The surface that this nanobody covered on large ribosomal subunit protein uL10 was a largely hydrophobic run of helices, bordered by strands and loops bearing tyrosines and acidic residues. All structures and binding outcomes described here were computed, not measured.

Target sequence: MALTLEQKQQVVAEVSEVAANAYSAVAAEYHGIGVAKLTKLREQAREKGVVLKVVKNTLAKRAFEGTKFESMSDRMTGPLLLAFSMEDLGSAARVVFDFSKDNKALETKLVSVGGVVYGPEELERVSKLPTRDEAISILMATMNAPVTKLVQTMNAVPGKLVRTVAAIKDAKEAA

Starting nanobody: QVQLQESGGGLVQAGGSLRLSCAASGNIYFFYIMGWYRQAPGKEREFVAAILYEGITNYADSVKGRFTISRDNAKNTVYLQMNSLKPEDTAVYYCASLLYGYWGQGTQVTVSS

Structure prediction before any mutation:
């Protein structure tokens, strides 16, 4: 069914508003998925602050003009589902990554983070970024962690501070 | 690879202001959690401020109300606006990527009385 001009303008406006407020996006090809599974995907997305949009690429490209997602437009082909992460950087990727493990019908094509477009090979890495709550927890642990006992011998190796904090958290969680 | 480059340090009178910048290069997801630390001579490196990509910030009590961390995600750059500077703020200031443990080389801030 072809949309009227007015309907197309409304879709463009809606997607553009989402894109203006999103931190990242995932574009995935969408191949027939049962209603129950699609309902679960939409529920999981809602719970994680992820907006799902299924729109024609021509309308999405128009909606992305002037946004950080404009760089995706040249690489959008085929029927795509768009997932937008509204609350943190990794939630759209996590929703799509987790769903794709059990549902080959959803195949990631592009991942956009901060206006930079990556291929599907980066989906897993972006999906493993901390959630908002995990990031706040890391931030608080960093505030309380001693940077301290290696100052006199420290060679300014950046990984040692972060690794030490992470190891303390991992040990506590494992216990 | 990943690089963090601080700039904007210098000498300033007490009560003055400085703005530090940290230019980051590399894949942007390495820079999800960014922070500023400082180290005065003979002291341990201490937390100053941090910011998430989404803009949530946190500050050490000693700088709260005087310092503002911000970021420009399009430029992959993090800033520290330092107002009402005190001699106690004298230190080398380091930019850090906290999730992956990357650090810059530091920039000297000296506050004269």
């Amino acid at each position: 069914m072809a949309l009227t001009l007015e309907q197309k303008q409304q879709v463009v406006a809606e997607v553009s508003e989402v894109a203006a407020n999103a931190y990242s996006a995932v574009a995935a090809e969408y191949h027939g998925i049962g209603v129950a599974k699609l309902t679960k995907l939409r529920e999981q997305a809602r719970e994680k602050g992820v907006v799902l949009k299924v729109v024609k690429n021509t309308l999405a490209k128009r909606a992305f003009e002037g946004t950080k997602f404009e760089s995706m437009s040249d690489r959008m082909t085929g029927p795509l589902l768009l997932a937008f992460s509204m609350e943190d950087l990794g939630s759209a990727a996590r929703v799509v990554f987790d769903f794709s493990k059990d549902n080959k019908a959803l195949e990631t094509k592009l991942v956009s983070v901060g206006g930079v477009v990556y291929g599907p090979e980066e989906l897993e890495r972006v999906s493993k970024l901390p959630t908002r709550d995990e990031a706040i927890s890391i931030l608080m642990a960093t505030m309380n962690a001693p940077v301290t006992k290696l100052v006199q011998t420290m060679n300014a190796v950046p990984g040692k501070l972060v690794r030490t904090v992470a190891a303390i958290k991992d040990a506590k969680e494992a216990a | 690879q990943v690089q963090l480059q601080e700039s904007g340090g210098g000498l300033v009178q007490a009560g003055g202001s400085l703005r530090l910048s940290c230019a980051a290069s590399g894949n942007i997801y390495f820079f999800y959690i960014m922070g500023w630390y400082r180290q005065a001579p003979g002291k341990e490196r201490e937390f100053v401020a941090a910011i998430l990509y989404e803009g949530i910030t946190n500050y050490a009590d000693s700088v709260k109300g005087r310092f503002t961390i911000s970021r420009d995600n399009a430029k992959n750059t993090v800033y520290l606006q330092m107002n009402s500077l005190k001699p106690e703020d004298t230190a080398v200031y380091y930019c850090a990527s906290l999730l992956y443990g990357y650090w810059g080389q530091g920039t000297q801030v000296t506050v004269s009385s």

Residues are numbered sequentially along each chain, not by an antibody scheme. Each trial mutated the baseline, meaning the best binder up to that point.

## Trial 1

Y29H in CDR1 with E54K in CDR2: essentially no change in predicted binding. The binder's His29 kept the tyrosine's hydrogen bond to target Glu122 and added packing against Glu122 and Val126. Lys54 still touched target Tyr23 but lost Asp88 and a hydrogen bond to the Leu89 backbone. Gains and losses may have cancelled, and neither mutation was kept.

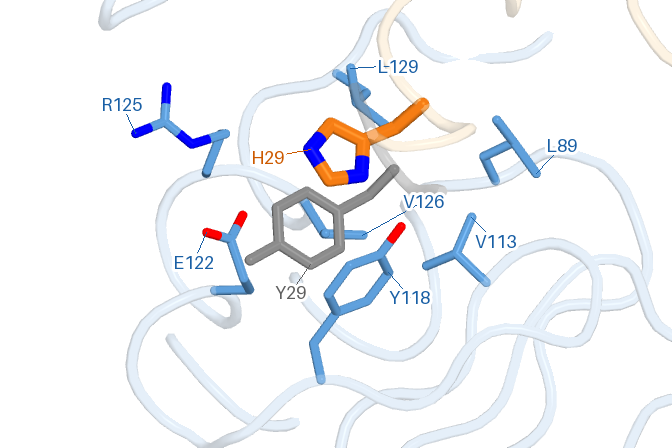
Y29H near target Tyr118, Glu122 and Arg125, with the old side chain gray, the new one orange and target residues blue. Dashes in these pictures mark polar contacts in a single prediction; the text follows the consensus of the predictions, so the two can differ.

## Trial 2

Y29F with A50V in CDR2 was a predicted regression from the baseline. Lacking a hydroxyl, the binder's Phe29 could not hydrogen-bond to target Glu122, as tyrosine and histidine had. Val50 met target Leu139 just as alanine did, while binder Ile33 lost target Ala135. Either loss could have contributed.

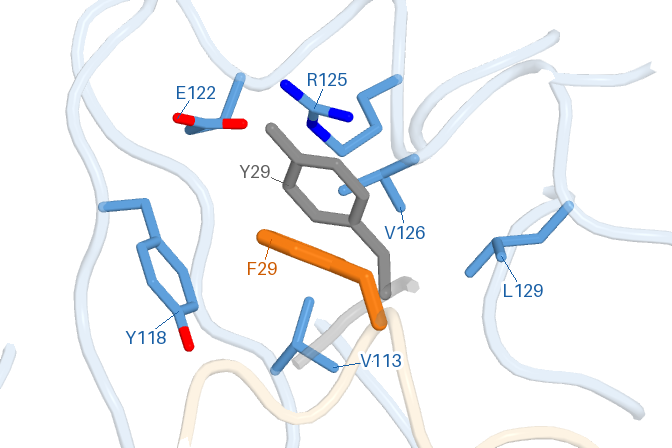
Y29F beside target Tyr118, Glu122, Arg125 and Leu129.

## Trial 3

E54D with G101W in CDR3 made predicted binding stronger. The binder's shorter Asp54 stayed against target Tyr23 and exchanged its contacts with Asp88 and the Leu89 backbone for a salt bridge to Arg132. Where Gly101 had made no consistent contact, Trp101 lay against target Leu150 and Val151. Pairing charges and covering a hydrophobic helix were both plausible gains, though their shares could not be separated. Both mutations entered the baseline.

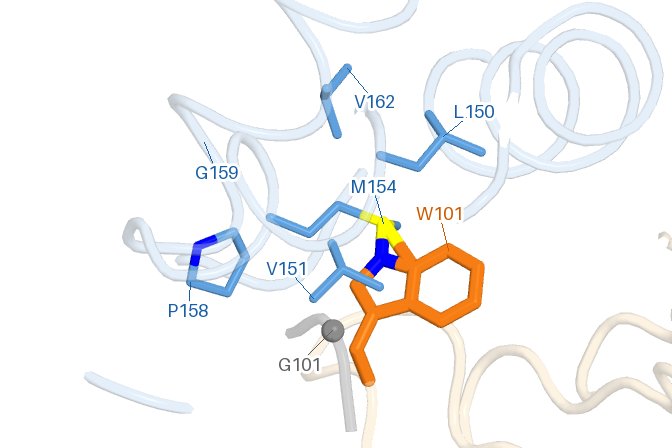
G101W with target Leu150, Val151 and Met154.

## Trial 4

Y32H in CDR1 with Y100L in CDR3: a better binder, by prediction. The binder's His32 preserved the tyrosine's contacts with target Leu89, Leu129 and Pro130, including a hydrogen bond to the Pro130 backbone. Tyr100 had rested on target Pro158, whereas Leu100 only grazed target Leu161.

These local contacts did not explain the gain, but the binder also shifted. Its Phe31 reached target Val113 and Gly114, its Ile28 traded target Val113 for Val126, and its Asn27 and Tyr29 left target Tyr118. CDR1 may have fitted better this way. Both mutations were carried forward.

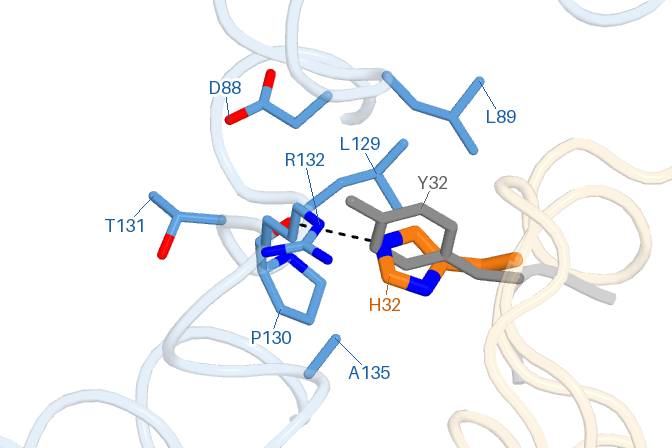
Y32H among target Leu89, Leu129 and Pro130.

## Trial 5

G26V and I33V, both in CDR1, were computed to be a step back from the baseline. The binder's Val26 touched target Val116 but lost glycine's backbone hydrogen bond to target Tyr118. Ile33 had packed against target Ala135 and Ile138, while the smaller valine merely brushed Ile138 and Leu139. Binder His32 also lost its hydrogen bond. The loop may have needed glycine's flexibility, isoleucine's reach or both.

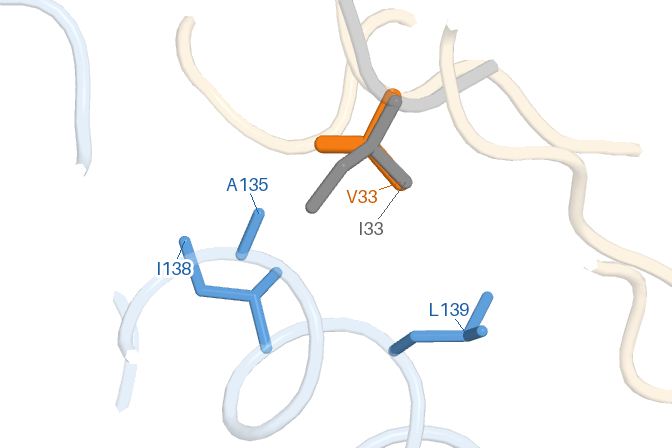
I33V facing target Ala135, Ile138 and Leu139.

## Trial 6

F31Y in CDR1 with D54E made modelled binding much weaker. The binder's Phe31 had covered target Val113, Gly114 and Val116, but Tyr31 found no lasting contact, perhaps because its hydroxyl suited that nonpolar patch poorly. Glu54 returned to target Asp88 and the Leu89 backbone, giving up the Arg132 salt bridge. The binder moved, and its His32 lost target Leu129 and the bond to Pro130.

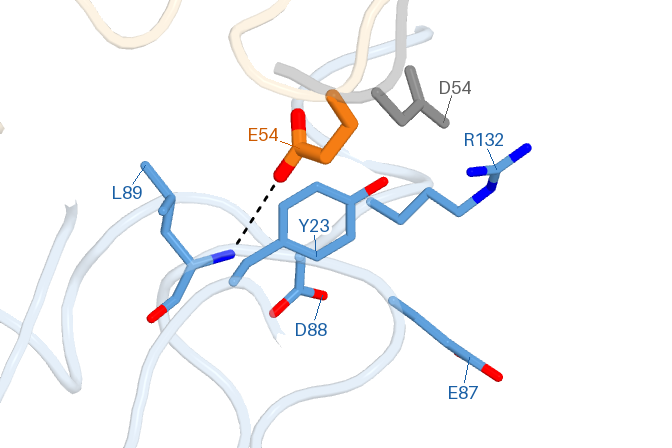
D54E with target Tyr23, Asp88, Leu89 and Arg132.

## Trial 7

Y53I in CDR2 with L99I in CDR3: a far worse binder in the prediction. The binder's Ile53 retained target Tyr23 and Leu89 but lost Asp88, and Ile99 touched target Pro130 as leucine had. Farther away, binder Phe31 lost target Val113 and Gly114, and binder His32 lost its hydrogen bond. Side chains that branch close to the backbone may have disturbed how the loops sat together.

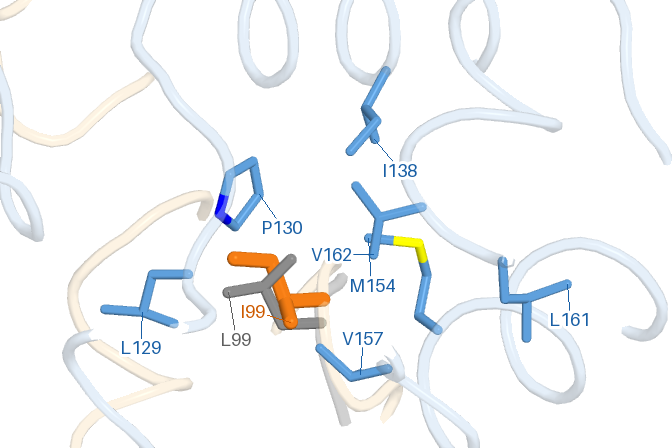
L99I near target Leu129, Pro130 and Ile138.

## Trial 8

F31R with L52Y in CDR2 fell far below the baseline in predicted binding. The binder could not be placed with confidence, so its new contacts were unknown. A charge in place of Phe31 might have been unwelcome beside target Val113 and Val116, as might a large ring where Leu52 had met target Ala135.

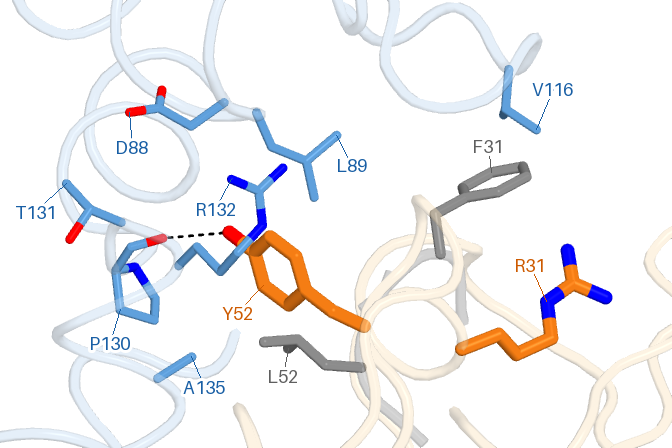
L52Y and F31R, with target Val116, Arg132 and Ala135.

## Trial 9

F31L with D54E weakened predicted binding greatly. Although hydrophobic, the binder's Leu31 did not hold the target patch at Val113, Gly114 and Val116, suggesting that phenylalanine's shape mattered too. Glu54 again swapped the salt bridge to target Arg132 for a bond to the Leu89 backbone, and binder His32 lost its hydrogen bond. Since trial 6 also included D54E, neither trial isolated position 31.

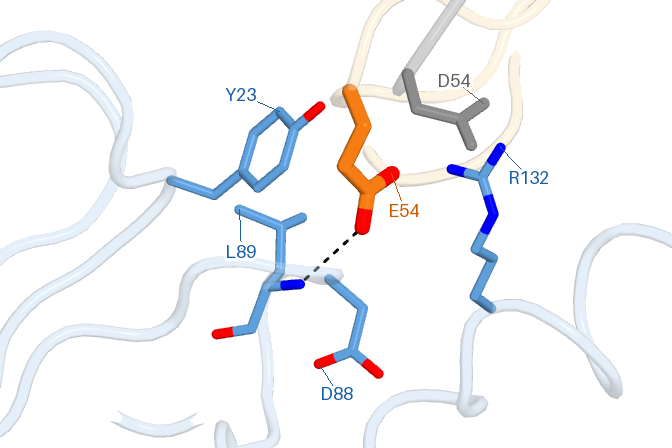
D54E beside target Tyr23, Asp88, Leu89 and Arg132.

## Trial 10

L52N and Y59H, both in CDR2: a much poorer binder, as modelled. The binder's polar Asn52 scarcely reached target Ala135, against which leucine had packed, and His59 lost tyrosine's faint contact with target Met143. The binder shifted, drawing its Ile28 away from target Tyr118 and Val126. Losing nonpolar packing at position 52 was a plausible cause.

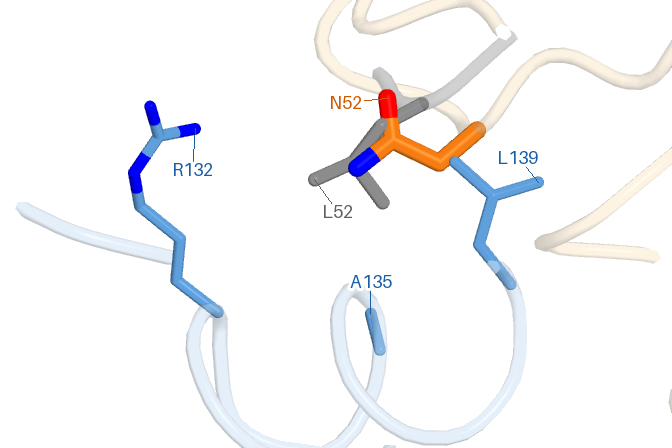
L52N with target Arg132, Ala135 and Leu139.

## Trial 11

Y53N with D54Q was a large predicted regression from the baseline. The binder's small Asn53 kept target Leu89 but lost Tyr23 and Asp88. Neutral Gln54 hydrogen-bonded to the backbone of target Glu87 and could not form the Arg132 salt bridge. Removing a ring and a charge together may have loosened CDR2, and as the pose changed, binder Ile28 and Phe31 also shed contacts.

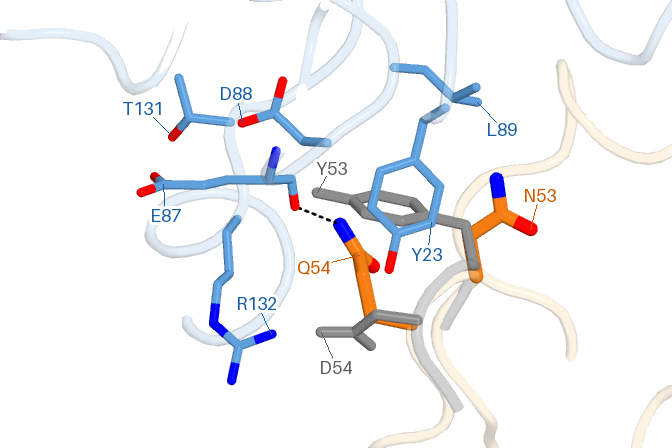
Y53N and D54Q near target Tyr23, Glu87, Leu89 and Arg132.

## Trial 12

I28F in CDR1 with D54E made computed binding far weaker. The binder's Ile28 had sat among target Tyr118, Glu122, Val126 and Leu129. Phe28, possibly too bulky for that space, touched only target Val113, while binder Phe31 lost its whole patch. Glu54 once more lacked the salt bridge, so either mutation could have been responsible.

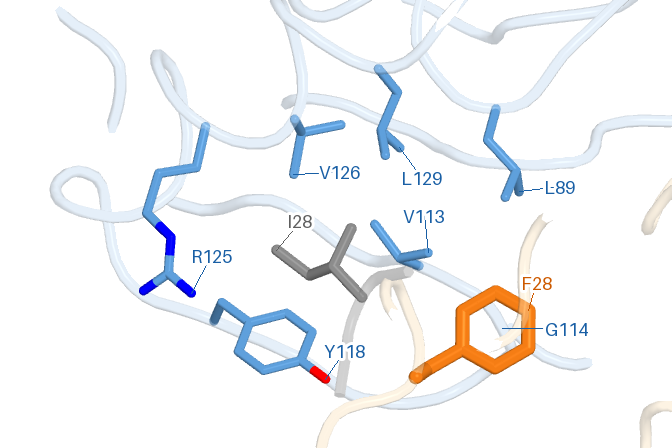
I28F among target Val113, Tyr118, Val126 and Leu129.

## Trial 13

L52Y with W101S: a binder expected to be far worse. The binder's Tyr52 touched more of the target than leucine had, adding Arg132 and Leu139 to Ala135. Ser101 kept target Val151 but lost Val147 and Leu150, and the pose shifted. Uncovering that hydrophobic helix was probably costly, although crowding by Tyr52 could not be excluded.

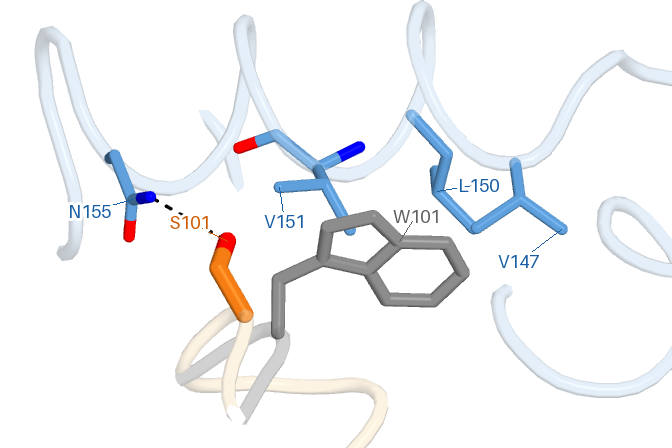
W101S facing target Val147, Leu150 and Val151.

## Trial 14

Y29F with Y53L brought a steep predicted decline from the baseline. The binder's Phe29 kept target Leu129 but lost Arg125, and Leu53 kept target Leu89 but lost Tyr23 and Asp88. The binder shifted and its Phe31 left its patch. Unlike in trial 2, Tyr29 had no hydrogen bond to target Glu122 to lose, so reduced packing was the likelier explanation.

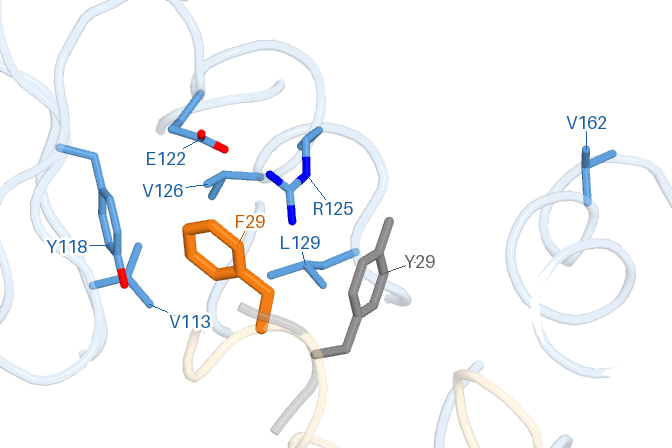
Y29F with target Glu122, Arg125 and Leu129.

## Trial 15

F31N with L52N left predicted binding much weaker. The binder's Asn31 made no stable contact, and Asn52 moved from target Ala135 to hydrogen-bond with the backbone of target Lys149 and Leu150. This implied a substantially different pose, whose new polar bonds apparently failed to make up for the lost hydrophobic packing.

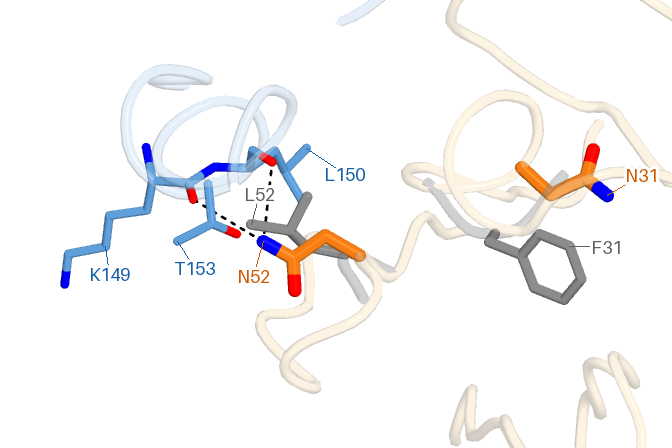
L52N and F31N, with the old binder laid onto the new pose, and target Lys149, Leu150 and Thr153.

## The resulting design

The best design came from trial 4 and carried Y32H, E54D, Y100L and G101W. It was predicted to bind better than the starting nanobody, with moderate confidence in the modelled interface.

Final nanobody: QVQLQESGGGLVQAGGSLRLSCAASGNIYFFHIMGWYRQAPGKEREFVAAILYDGITNYADSVKGRFTISRDNAKNTVYLQMNSLKPEDTAVYYCASLLLWYWGQGTQVTVSS

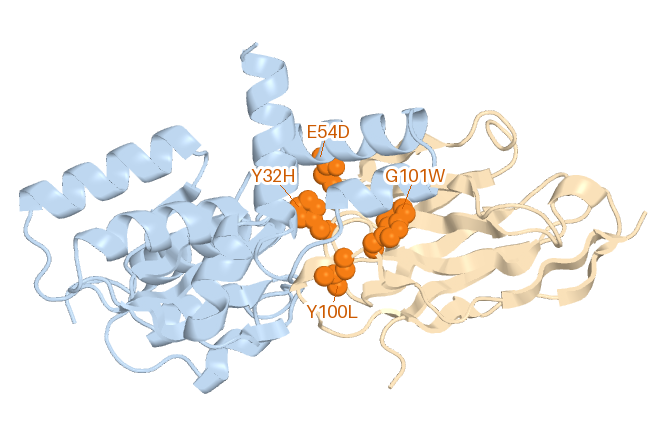
The whole final complex, with the target pale blue, the binder pale orange and side chains that differ from the start as orange spheres.

## What the predictions favored

Because mutations came in pairs, preferences at single positions remained inferences. In CDR1, the predictions favored close nonpolar packing: Ile28 against target Val126 and Leu129, Phe31 over target Val113, Gly114 and Val116, and Ile33 against target Ala135 and Ile138. Alongside these, binder Tyr29 lay against target Arg125, while binder Gly26 and His32 supplied hydrogen bonds to target Tyr118 and Pro130, respectively.

In CDR2, they favored a medium-sized hydrophobe at 52 against target Ala135, tyrosine at 53 across target Tyr23, Asp88 and Leu89, and a short acid at 54 to pair with target Arg132. In CDR3, they favored a large aromatic at 101 over target Val147, Leu150 and Val151.

The changes to avoid, on these predictions, were replacing binder Phe31, Leu52 or Tyr53, lengthening or neutralizing Asp54, enlarging Ile28 and shrinking Trp101. Even conservative swaps accompanied large predicted losses, often with CDR1 contacts disappearing well away from the mutated site.